Antibody Substitutions Against a Halorussus VOC Family Protein

A lone tryptophan, carried on a loop, stands out in the glutamate-rich site that an antibody Fv faces on this target, a VOC family protein from Halorussus.

Target sequence: MELREVAIFTDDVLTTTKFYERVVGEPEVAEESMALFDVEGVEVLVHETYDPVPGDLPCEDHYTFAVADVDEAFARLSETNLSVHREPADYDWGRSAYLRHPDGRIVEITSA

Starting antibody: VH: QVQLQQSGPRLVRPSQTLSLTCAISGDSLTNKTIPWSWIRQSPSRGLEWLGRTLYYKFPQNYYAVSVKSRITVNPDTSRNQFTLQLNSVTPEDTALYYCARLKPIKRNNRVFDYWGQGTLVTVSS VL: QSALTQPASVSGSPGQSITISCTGTSSVLGDDNSVSWYQQHPDKAPKVLLYDTSKRPSGVSSRFSGSKSGNTASLTISGLQAEDQADYHCSSSVRGIGTVFGGGTKLTVL

Predicted structure:
Amino acid sequence: MELREVAIFTDDVLTTTKFYERVVGEPEVAEESMALFDVEGVEVLVHETYDPVPGDLPCEDHYTFAVADVDEAFARLSETNLSVHREPADYDWGRSAYLRHPDGRIVEITSA
Amino acid sequence: QVQLQQSGPRLVRPSQTLSLTCAISGDSLTNKTIPWSWIRQSPSRGLEWLGRTLYYKFPQNYYAVSVKSRITVNPDTSRNQFTLQLNSVTPEDTALYYCARLKPIKRNNRVFDYWGQGTLVTVSS
Amino acid sequence: QSALTQPASVSGSPGQSITISCTGTSSVLGDDNSVSWYQQHPDKAPKVLLYDTSKRPSGVSSRFSGSKSGNTASLTISGLQAEDQADYHCSSSVRGIGTVFGGGTKLTVL
């Protein structure tokens, strides 16, 4: 299991991107709605907030971990005190599942 | 070698939707560092940027204020192509339409380094 | 009109140098912005001439040079040749707006 992405959602992408430029250096992508920073192989995503409709991805800050088998990892983690936010499904970037920590935070597990 | 090939109708009636397609070879629409754009050119307005799409997990689109109420840029990752849709067209939308690759150089420096062949679209009854 | 102002036309004789200006506000062409230049021959798509204010892509002659001072960018063509007769466009990428193009300059080689 490896940390792959840190997602930060904000109403002010331009200002937040400038802040992280000072902290970690120039982004590999900088757009009006999002920015990506490559920090030692981990993507730091800064993204604008939006009002999700049913079926949309989470619009909340979260960590993404890469695993060898998303379904196996999801089955094991579902036996713990975590709630399911989204069951395993196929997306353009790979297979992913989303879990919610008891404190409300979201964790994504994705295929390697 | 990157190439952009445009297609679509060249005559559109007023109030209808202008729709053009740009097929990409030699690069990928899913390249997360490369936005893809639509630009038009007319004698009265010169070159006018309309909008762009950047694909990261899902489309990240940005549109020019002058057209944002009428424009949609749709990526099709399976066909490695992207479309322009411009709704409710008038004769003032008659122009030579280009698709182009927007290559980021650094910070806010970006350049359109590959262009499609151009499609003259006439809006007329 | 355009947020970037270019002269509508310029002319020069073969072998001379000419300069095309591109002027904007500080929000469009200030210190945080750089300019790109495109050359467009009749019935052709624009072609990158300069980027990042002064840099040339591979294959572009060193006769083309660029600079920016204050809110004005300049394209200089030295050793003017007949094939330099074309339209020239400046552009800037502007946070919160997108890409802005100048109105274009028609260069005539006499």
């Amino acid at each position: 299991m490896e940390l792959r992405e840190v997602a930060i959602f904000t109403d002010d992408v331009l200002t937040t991107t400038k802040f992280y430029e000072r902290v970690v250096g120039e982004p590999e992508v900088a757009e009006e709605s999002m920015a990506l920073f490559d920090v030692e192989g981990v993507e730091v995503l800064v993204h604008e907030t939006y009002d999700p409709v049913p079926g949309d991805l989470p619009c909340e800050d979260h960590y993404t971990f890469a695993v060898a088998d998303v379904d196996e990892a999801f089955a094991r983690l579902s036996e713990t005190n975590l709630s399911v936010h989204r069951e395993p499904a196929d997306y353009d970037w790979g297979r992913s599942a989303y879990l919610r920590h008891p404190d409300g935070r979201i964790v994504e597990i994705t295929s390697a | 070698q990157v190439q952009l090939q445009q297609s679509g109708p060249r005559l559109v009636r007023p109030s209808q939707t202008l729709s053009l397609t740009c097929a990409i070879s030699g690069d990928s629409l899913t390249n997360k560092t490369i936005p893809w754009s639509w630009i038009r050119q007319s004698p009265s307005r010169g070159l006018e940027w309309l909008g762009r799409t950047l694909y990261y997990k899902f489309p990240q689109n940005y549109y020019a204020v002058s057209v944002k109420s009428r424009i949609t840029v749709n990526p099709d990752t399976s066909r490695n192509q992207f479309t322009l849709q411009l709704n409710s067209v008038t004769p003032e939308d008659t122009a030579l339409y280009y698709c182009a690759r927007l290559k980021p150089i650094k910070r806010n420096n970006r350049v359109f380094d590959y262009w499609g062949q151009g499609t003259l679209v006439t809006v007329s009854s | 009109q355009s947020a970037l102002t270019q002269p509508a036309s310029v002319s020069g004789s073969p072998g001379q140098s000419i300069t095309i200006s591109c002027t904007g506000t500080s929000s469009v062409l200030g210190d945080d912005n750089s300019v790109s230049w495109y050359q467009q021959h009749p019935d052709k798509a624009p072609k990158v001439l300069l980027y990042d204010t002064s840099k040339r892509p591979s294959g572009v002659s060193s006769r083309f040079s660029g600079s920016k001072s204050g809110n004005t960018a300049s394209l200089t063509i030295s050793g003017l040749q007949a094939e330099d007769q074309a339209d020239y466009h400046c552009s800037s990428s502007v946070r919160g707006i997108g890409t802005v193009f100048g109105g274009g300059t028609k260069l005539t080689v006499l």

All structures here are computed models, and the binding outcomes drawn from them are predictions rather than measurements. Antibody residues are marked HC (heavy chain) or LC (light chain) and numbered sequentially along each chain. Each candidate is compared with the parent sequence, the best design up to that point.

1. Problem: LC R95, in CDR-L3, rests against target L14, lies near K18 and forms a salt bridge with E21. What follows from R to K at position 95? Solution: Predicted binding is reduced, so arginine stays. The candidate cannot be placed reliably on the target. Since lysine keeps the charge, arginine's reach or hydrogen-bonding head probably matters.

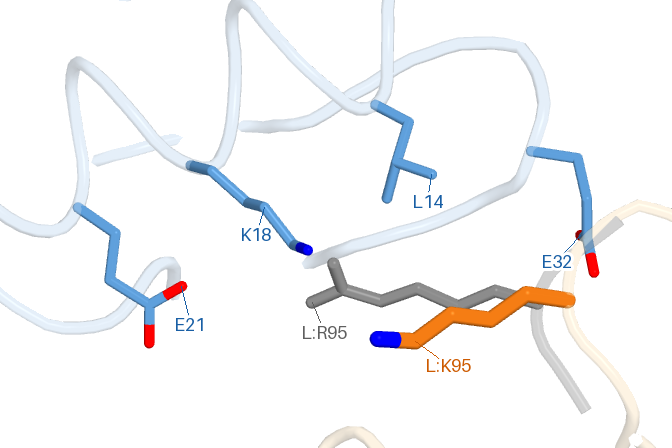
LC R to K at position 95, with the old side chain gray, the new one orange, and target L14, K18, E21 and E32 blue. Only one of the repeated predictions is pictured each time, with dashes for its possible hydrogen bonds; the text counts only contacts that most of the models share.

2. Problem: HC Q60, in CDR-H2, touches target M34 and hydrogen-bonds to H47. How does Q to Y at position 60 fare? Solution: Predicted affinity is higher, and this becomes the parent sequence. Tyrosine keeps those interactions and also lies against target H47, while HC L54 gains contact with target V29 and M34. The ring likely adds packing without sacrificing the hydrogen bond.

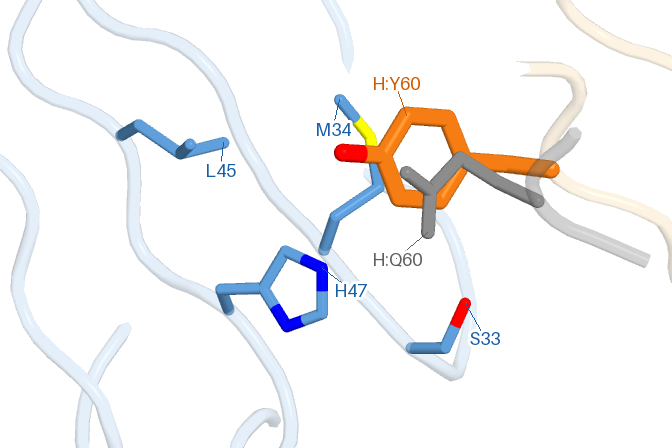
HC Q to Y at position 60, beside target S33, M34, L45 and H47.

3. Problem: HC Y60 now lies against target M34 and H47, hydrogen-bonding to the latter. What does Y to S at position 60 do? Solution: The candidate is predicted to bind far worse, and tyrosine is retained. Serine still touches both residues but hydrogen-bonds to target S33 instead. It seems too short to supply the ring's surface or the bond to the histidine.

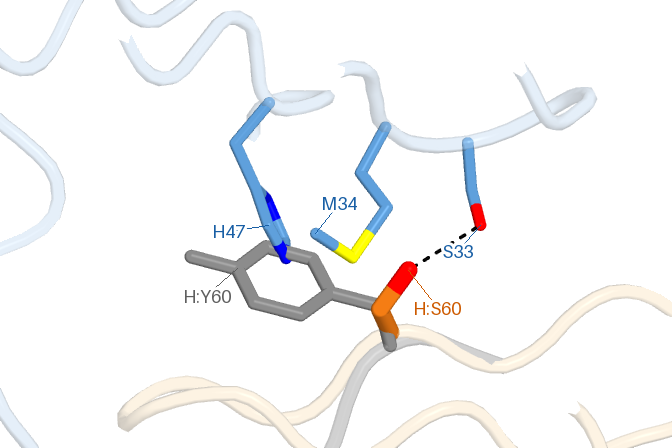
HC Y to S at position 60 near target S33, M34 and H47, with the parent overlaid on the new pose.

4. Problem: HC T33, in CDR-H1, sits against target E28. What is the effect of T to F at position 33? Solution: It is computed to be strongly unfavorable, so threonine remains. No dependable pose emerges to explain why, though the ring may be too bulky for this spot.

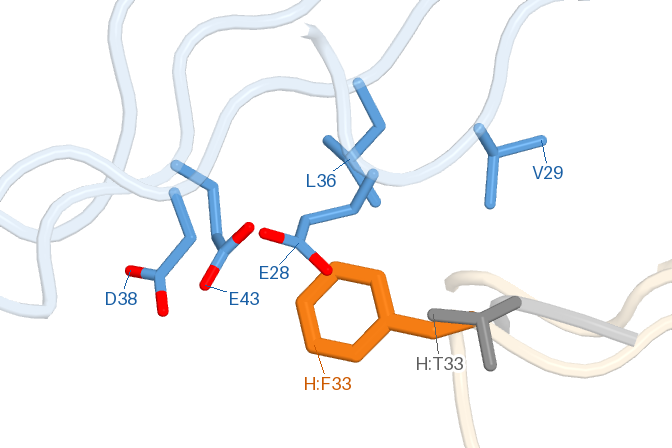
HC T to F at position 33, with target E28, V29, L36, D38 and E43.

5. Problem: HC Y56, in CDR-H2, hydrogen-bonds to target E5 and contacts M34 and L36. How does Y to V at position 56 compare? Solution: Predicted affinity is much lower, and the parent sequence stands. The modeled complex is uncertain, but valine has no hydroxyl for the glutamate and probably cannot span the hydrophobic patch.

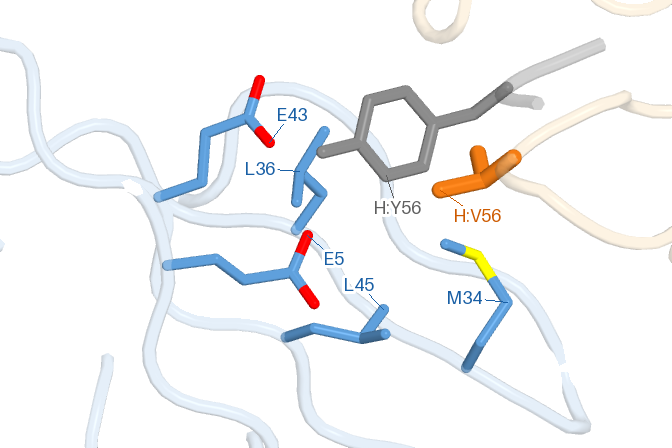
HC Y to V at position 56, facing target E5, M34, L36, E43 and L45.

6. Problem: HC L54, also in CDR-H2, nestles against target V29, E31 and M34. What happens with L to F at position 54? Solution: Predicted binding is essentially unchanged, and leucine is kept. Phenylalanine meets the same residues, while HC K32 loses contact with target L36 and HC T33 with target E28. The patch appears to accept extra bulk without rewarding it.

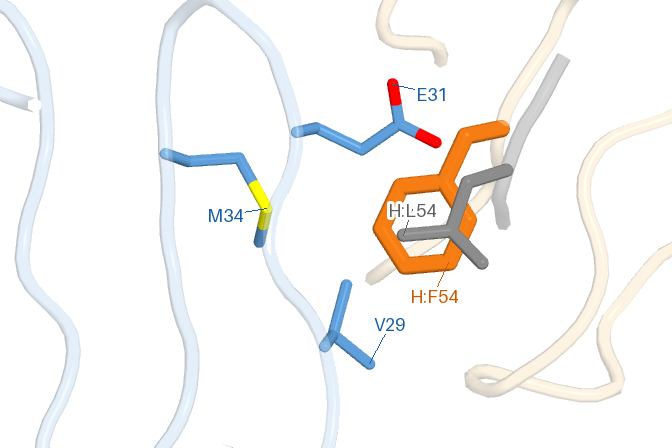
HC L to F at position 54, beside target V29, E31 and M34.

7. Problem: HC P35, in CDR-H1, only grazes target E31. What comes of P to E at position 35? Solution: The predicted effect is negative, so proline stays. The new carboxylate lies close to target E31, and HC R52 loses its salt bridge to target E32. Charge repulsion plausibly outweighs the contacts gained by HC K32 and HC Y62.

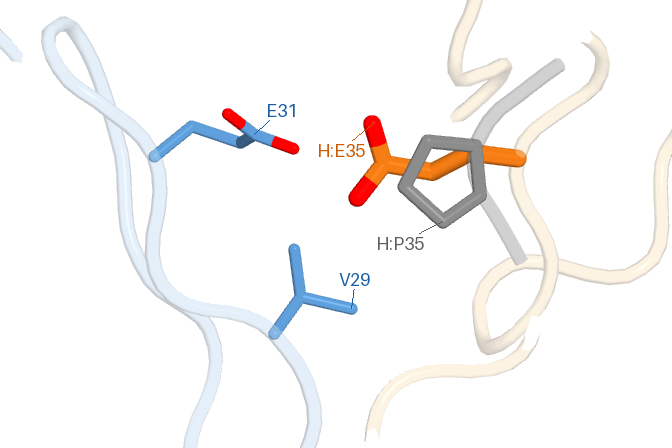
HC P to E at position 35, near target V29 and E31.

8. Problem: HC P104, in CDR-H3, has no consistent contact with the target. How does P to F at position 104 fare? Solution: Predicted binding is improved, and the substitution is carried forward. The ring lies along target P27, E28, V29 and A30, and HC R107 now touches target K18 despite their like charges. The added packing apparently outweighs the salt bridges lost from HC R52 to target E32 and from HC R110 to target E31.

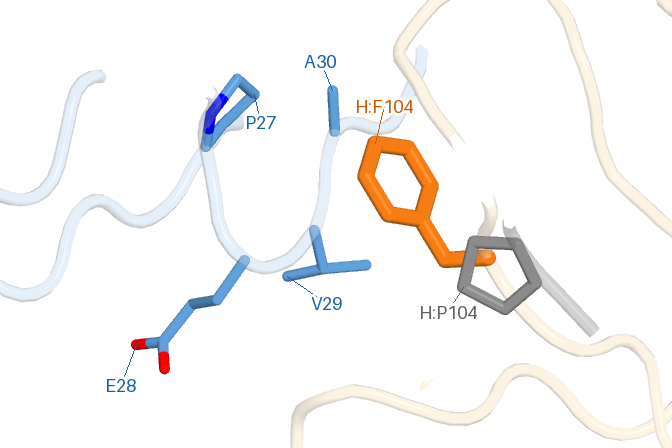
HC P to F at position 104, alongside target P27, E28, V29 and A30.

9. Problem: In the new parent sequence, HC Y56 contacts target E5, L36 and L45 and still hydrogen-bonds to the glutamate. What does Y to A at position 56 do? Solution: Predicted binding is sharply reduced, and tyrosine remains. The candidate finds no trustworthy placement. A methyl group presumably leaves the target leucines uncovered and the glutamate without this partner.

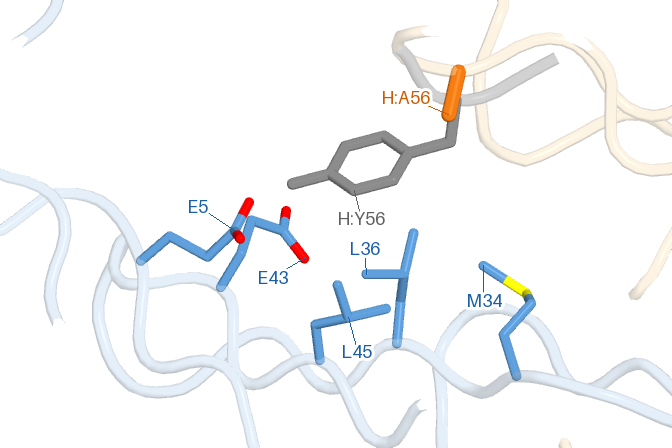
HC Y to A at position 56, overlaid on the parent's pose, with target E5, M34, L36, E43 and L45.

10. Problem: HC Y56 again starts against target E5, L36 and L45. What about Y to I at position 56? Solution: This candidate is predicted to bind much worse and is set aside. Its contacts cannot be assigned with confidence, but the result suggests that aliphatic bulk cannot replace a long, flat ring tipped with a hydroxyl.

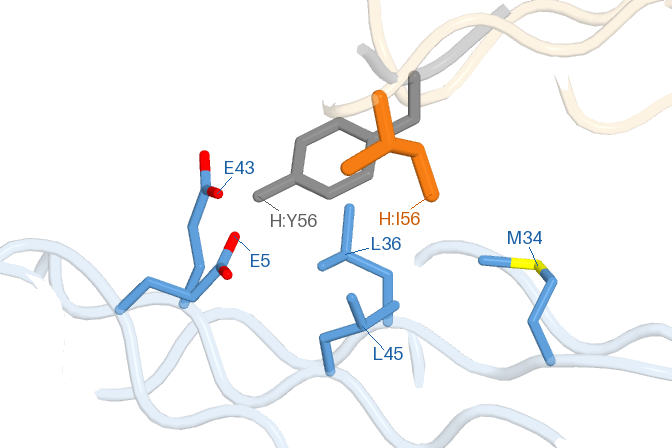
HC Y to I at position 56, among target E5, M34, L36, E43 and L45.

11. Problem: HC R110, in CDR-H3, now hydrogen-bonds to the backbone of target A30. What follows from R to F at position 110? Solution: The substitution is computed to be favorable and joins the parent sequence. Phenylalanine merely brushes target A30, while LC R95 gains a hydrogen bond to the backbone of target E31. The ring's own contacts do not explain the gain, which may be indirect.

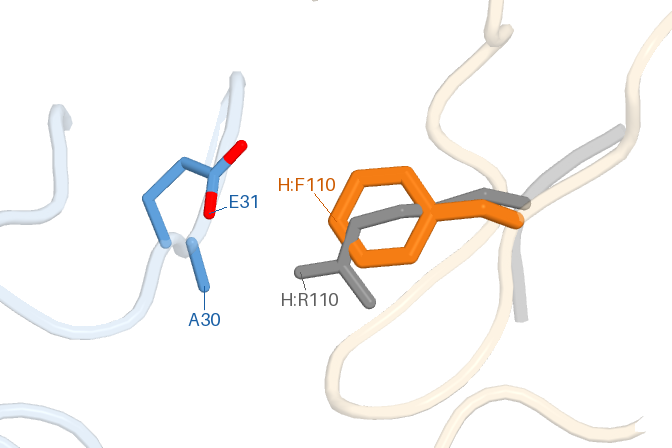
HC R to F at position 110, near target A30 and E31.

12. Problem: LC R95 now touches target L14 and E32 and hydrogen-bonds to the backbone of E31 and E32. How does R to I at position 95 compare? Solution: Predicted affinity is lower, so arginine is kept. Isoleucine contacts target L14, A30, E31 and E32 but loses the backbone bonds. Taken with the lysine result, this suggests that neither packing nor charge alone replaces the guanidinium group.

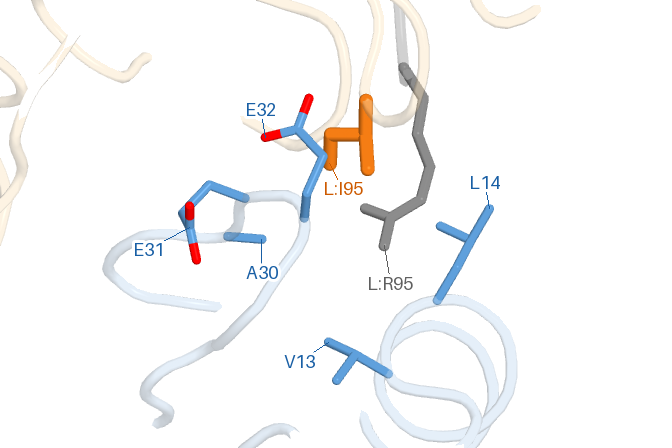
LC R to I at position 95, with target V13, L14, A30, E31 and E32.

13. Problem: HC L29, in CDR-H1, makes no lasting contact with the target. What is the effect of L to V at position 29? Solution: The predicted effect is about neutral, and the parent sequence stands. Valine also stays off the target, although HC Y56 picks up contact with target E43. A conservative change outside the interface probably disturbs little.

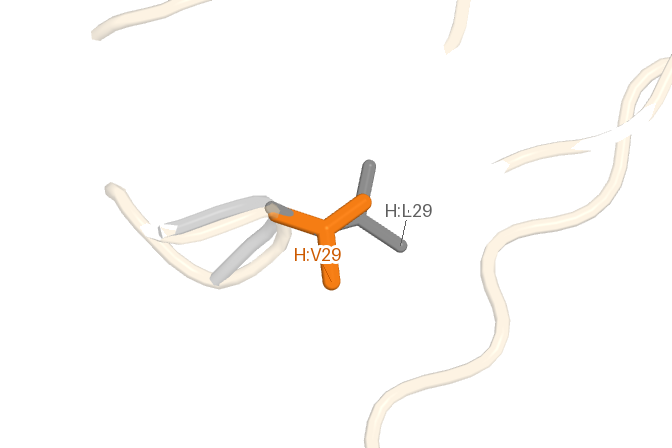
HC L to V at position 29, with no target residue near enough to show.

14. Problem: HC Y56 retains its hydrogen bond to target E5 and its packing with E5, L36 and L45. What happens with Y to D at position 56? Solution: The predicted effect is strongly negative, and tyrosine stays. No reliable complex results. Aspartate removes the ring, like the other replacements here, and would probably also repel the nearby glutamates.

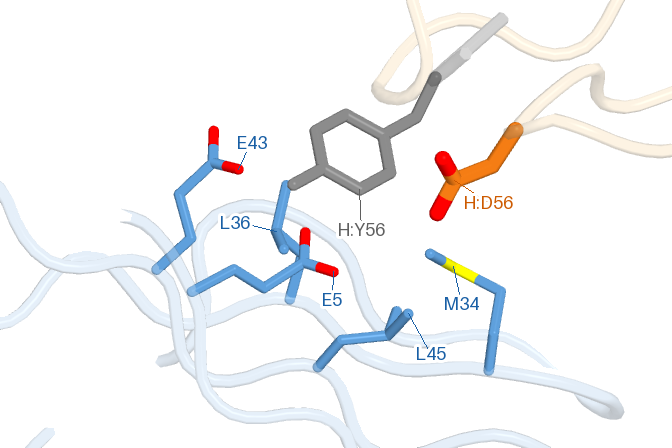
HC Y to D at position 56, facing target E5, M34, L36, E43 and L45.

15. Problem: HC L54 still lies against target V29, E31 and M34. What comes of L to D at position 54? Solution: Predicted affinity is far lower, so the candidate is dropped. Its pose is unresolved, but burying a carboxylate against hydrophobic side chains and beside a glutamate is likely to be costly.

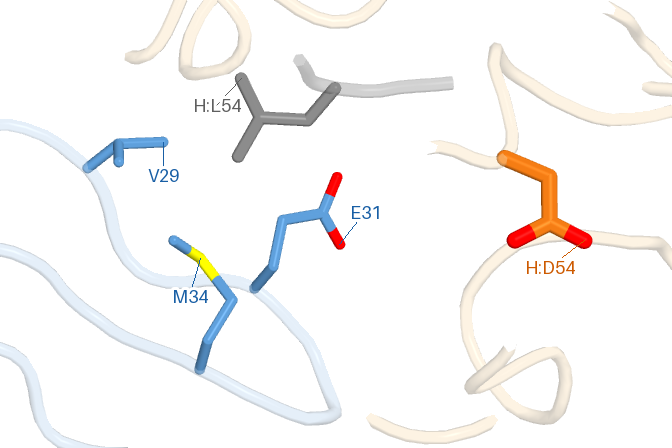
HC L to D at position 54, overlaid on the parent's pose, with target V29, E31 and M34.

16. Problem: With HC L54 touching the same target residues, how does L to I at position 54 fare? Solution: The candidate is predicted to bind about equally well, and leucine remains. Isoleucine keeps contact with target V29 and E31 but not M34, and LC R95 gains a salt bridge to target E32. Hydrophobic character seems to matter more here than exact shape.

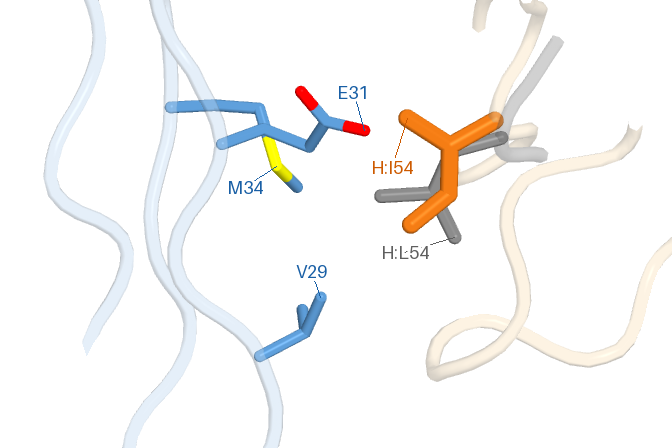
HC L to I at position 54, next to target V29, E31 and M34.

The best design overall is candidate 11, which is predicted to bind far better than the starting antibody. It carries three HC substitutions: Q to Y at position 60, P to F at position 104 and R to F at position 110.

Final sequence: VH: QVQLQQSGPRLVRPSQTLSLTCAISGDSLTNKTIPWSWIRQSPSRGLEWLGRTLYYKFPYNYYAVSVKSRITVNPDTSRNQFTLQLNSVTPEDTALYYCARLKFIKRNNFVFDYWGQGTLVTVSS VL: QSALTQPASVSGSPGQSITISCTGTSSVLGDDNSVSWYQQHPDKAPKVLLYDTSKRPSGVSSRFSGSKSGNTASLTISGLQAEDQADYHCSSSVRGIGTVFGGGTKLTVL

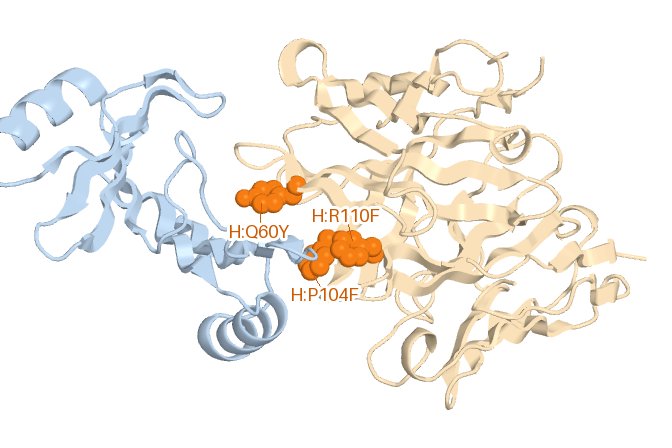
The final complex, with the target pale blue, the antibody pale orange and the substituted side chains as orange spheres.

Against this target, the predictions favor aromatic and hydrophobic side chains laid over the strands. HC position 56 calls for tyrosine, which covers target L36 and L45 while hydrogen-bonding to E5. Tyrosine at HC position 60 likewise combines packing and hydrogen bonding around target M34 and H47, and phenylalanine at HC position 104 covers target P27 through A30. HC position 54 accepts leucine, isoleucine or phenylalanine. Phenylalanine is also preferred to arginine at HC position 110, for less clear reasons.

Around these residues, the favored model pairs basic side chains with glutamates: HC K32 with target E43, HC R52 with target E31, HC R107 with target E21, and HC K57 with target E5. That last lysine also rests on the target's tryptophan, W93. LC position 95 does best with arginine, which reaches the backbone of target E31 and E32. The predictions disfavor acidic residues at HC positions 35, 54 and 56, aliphatic replacements for HC Y56, serine at HC position 60 and a bulky ring at HC position 33.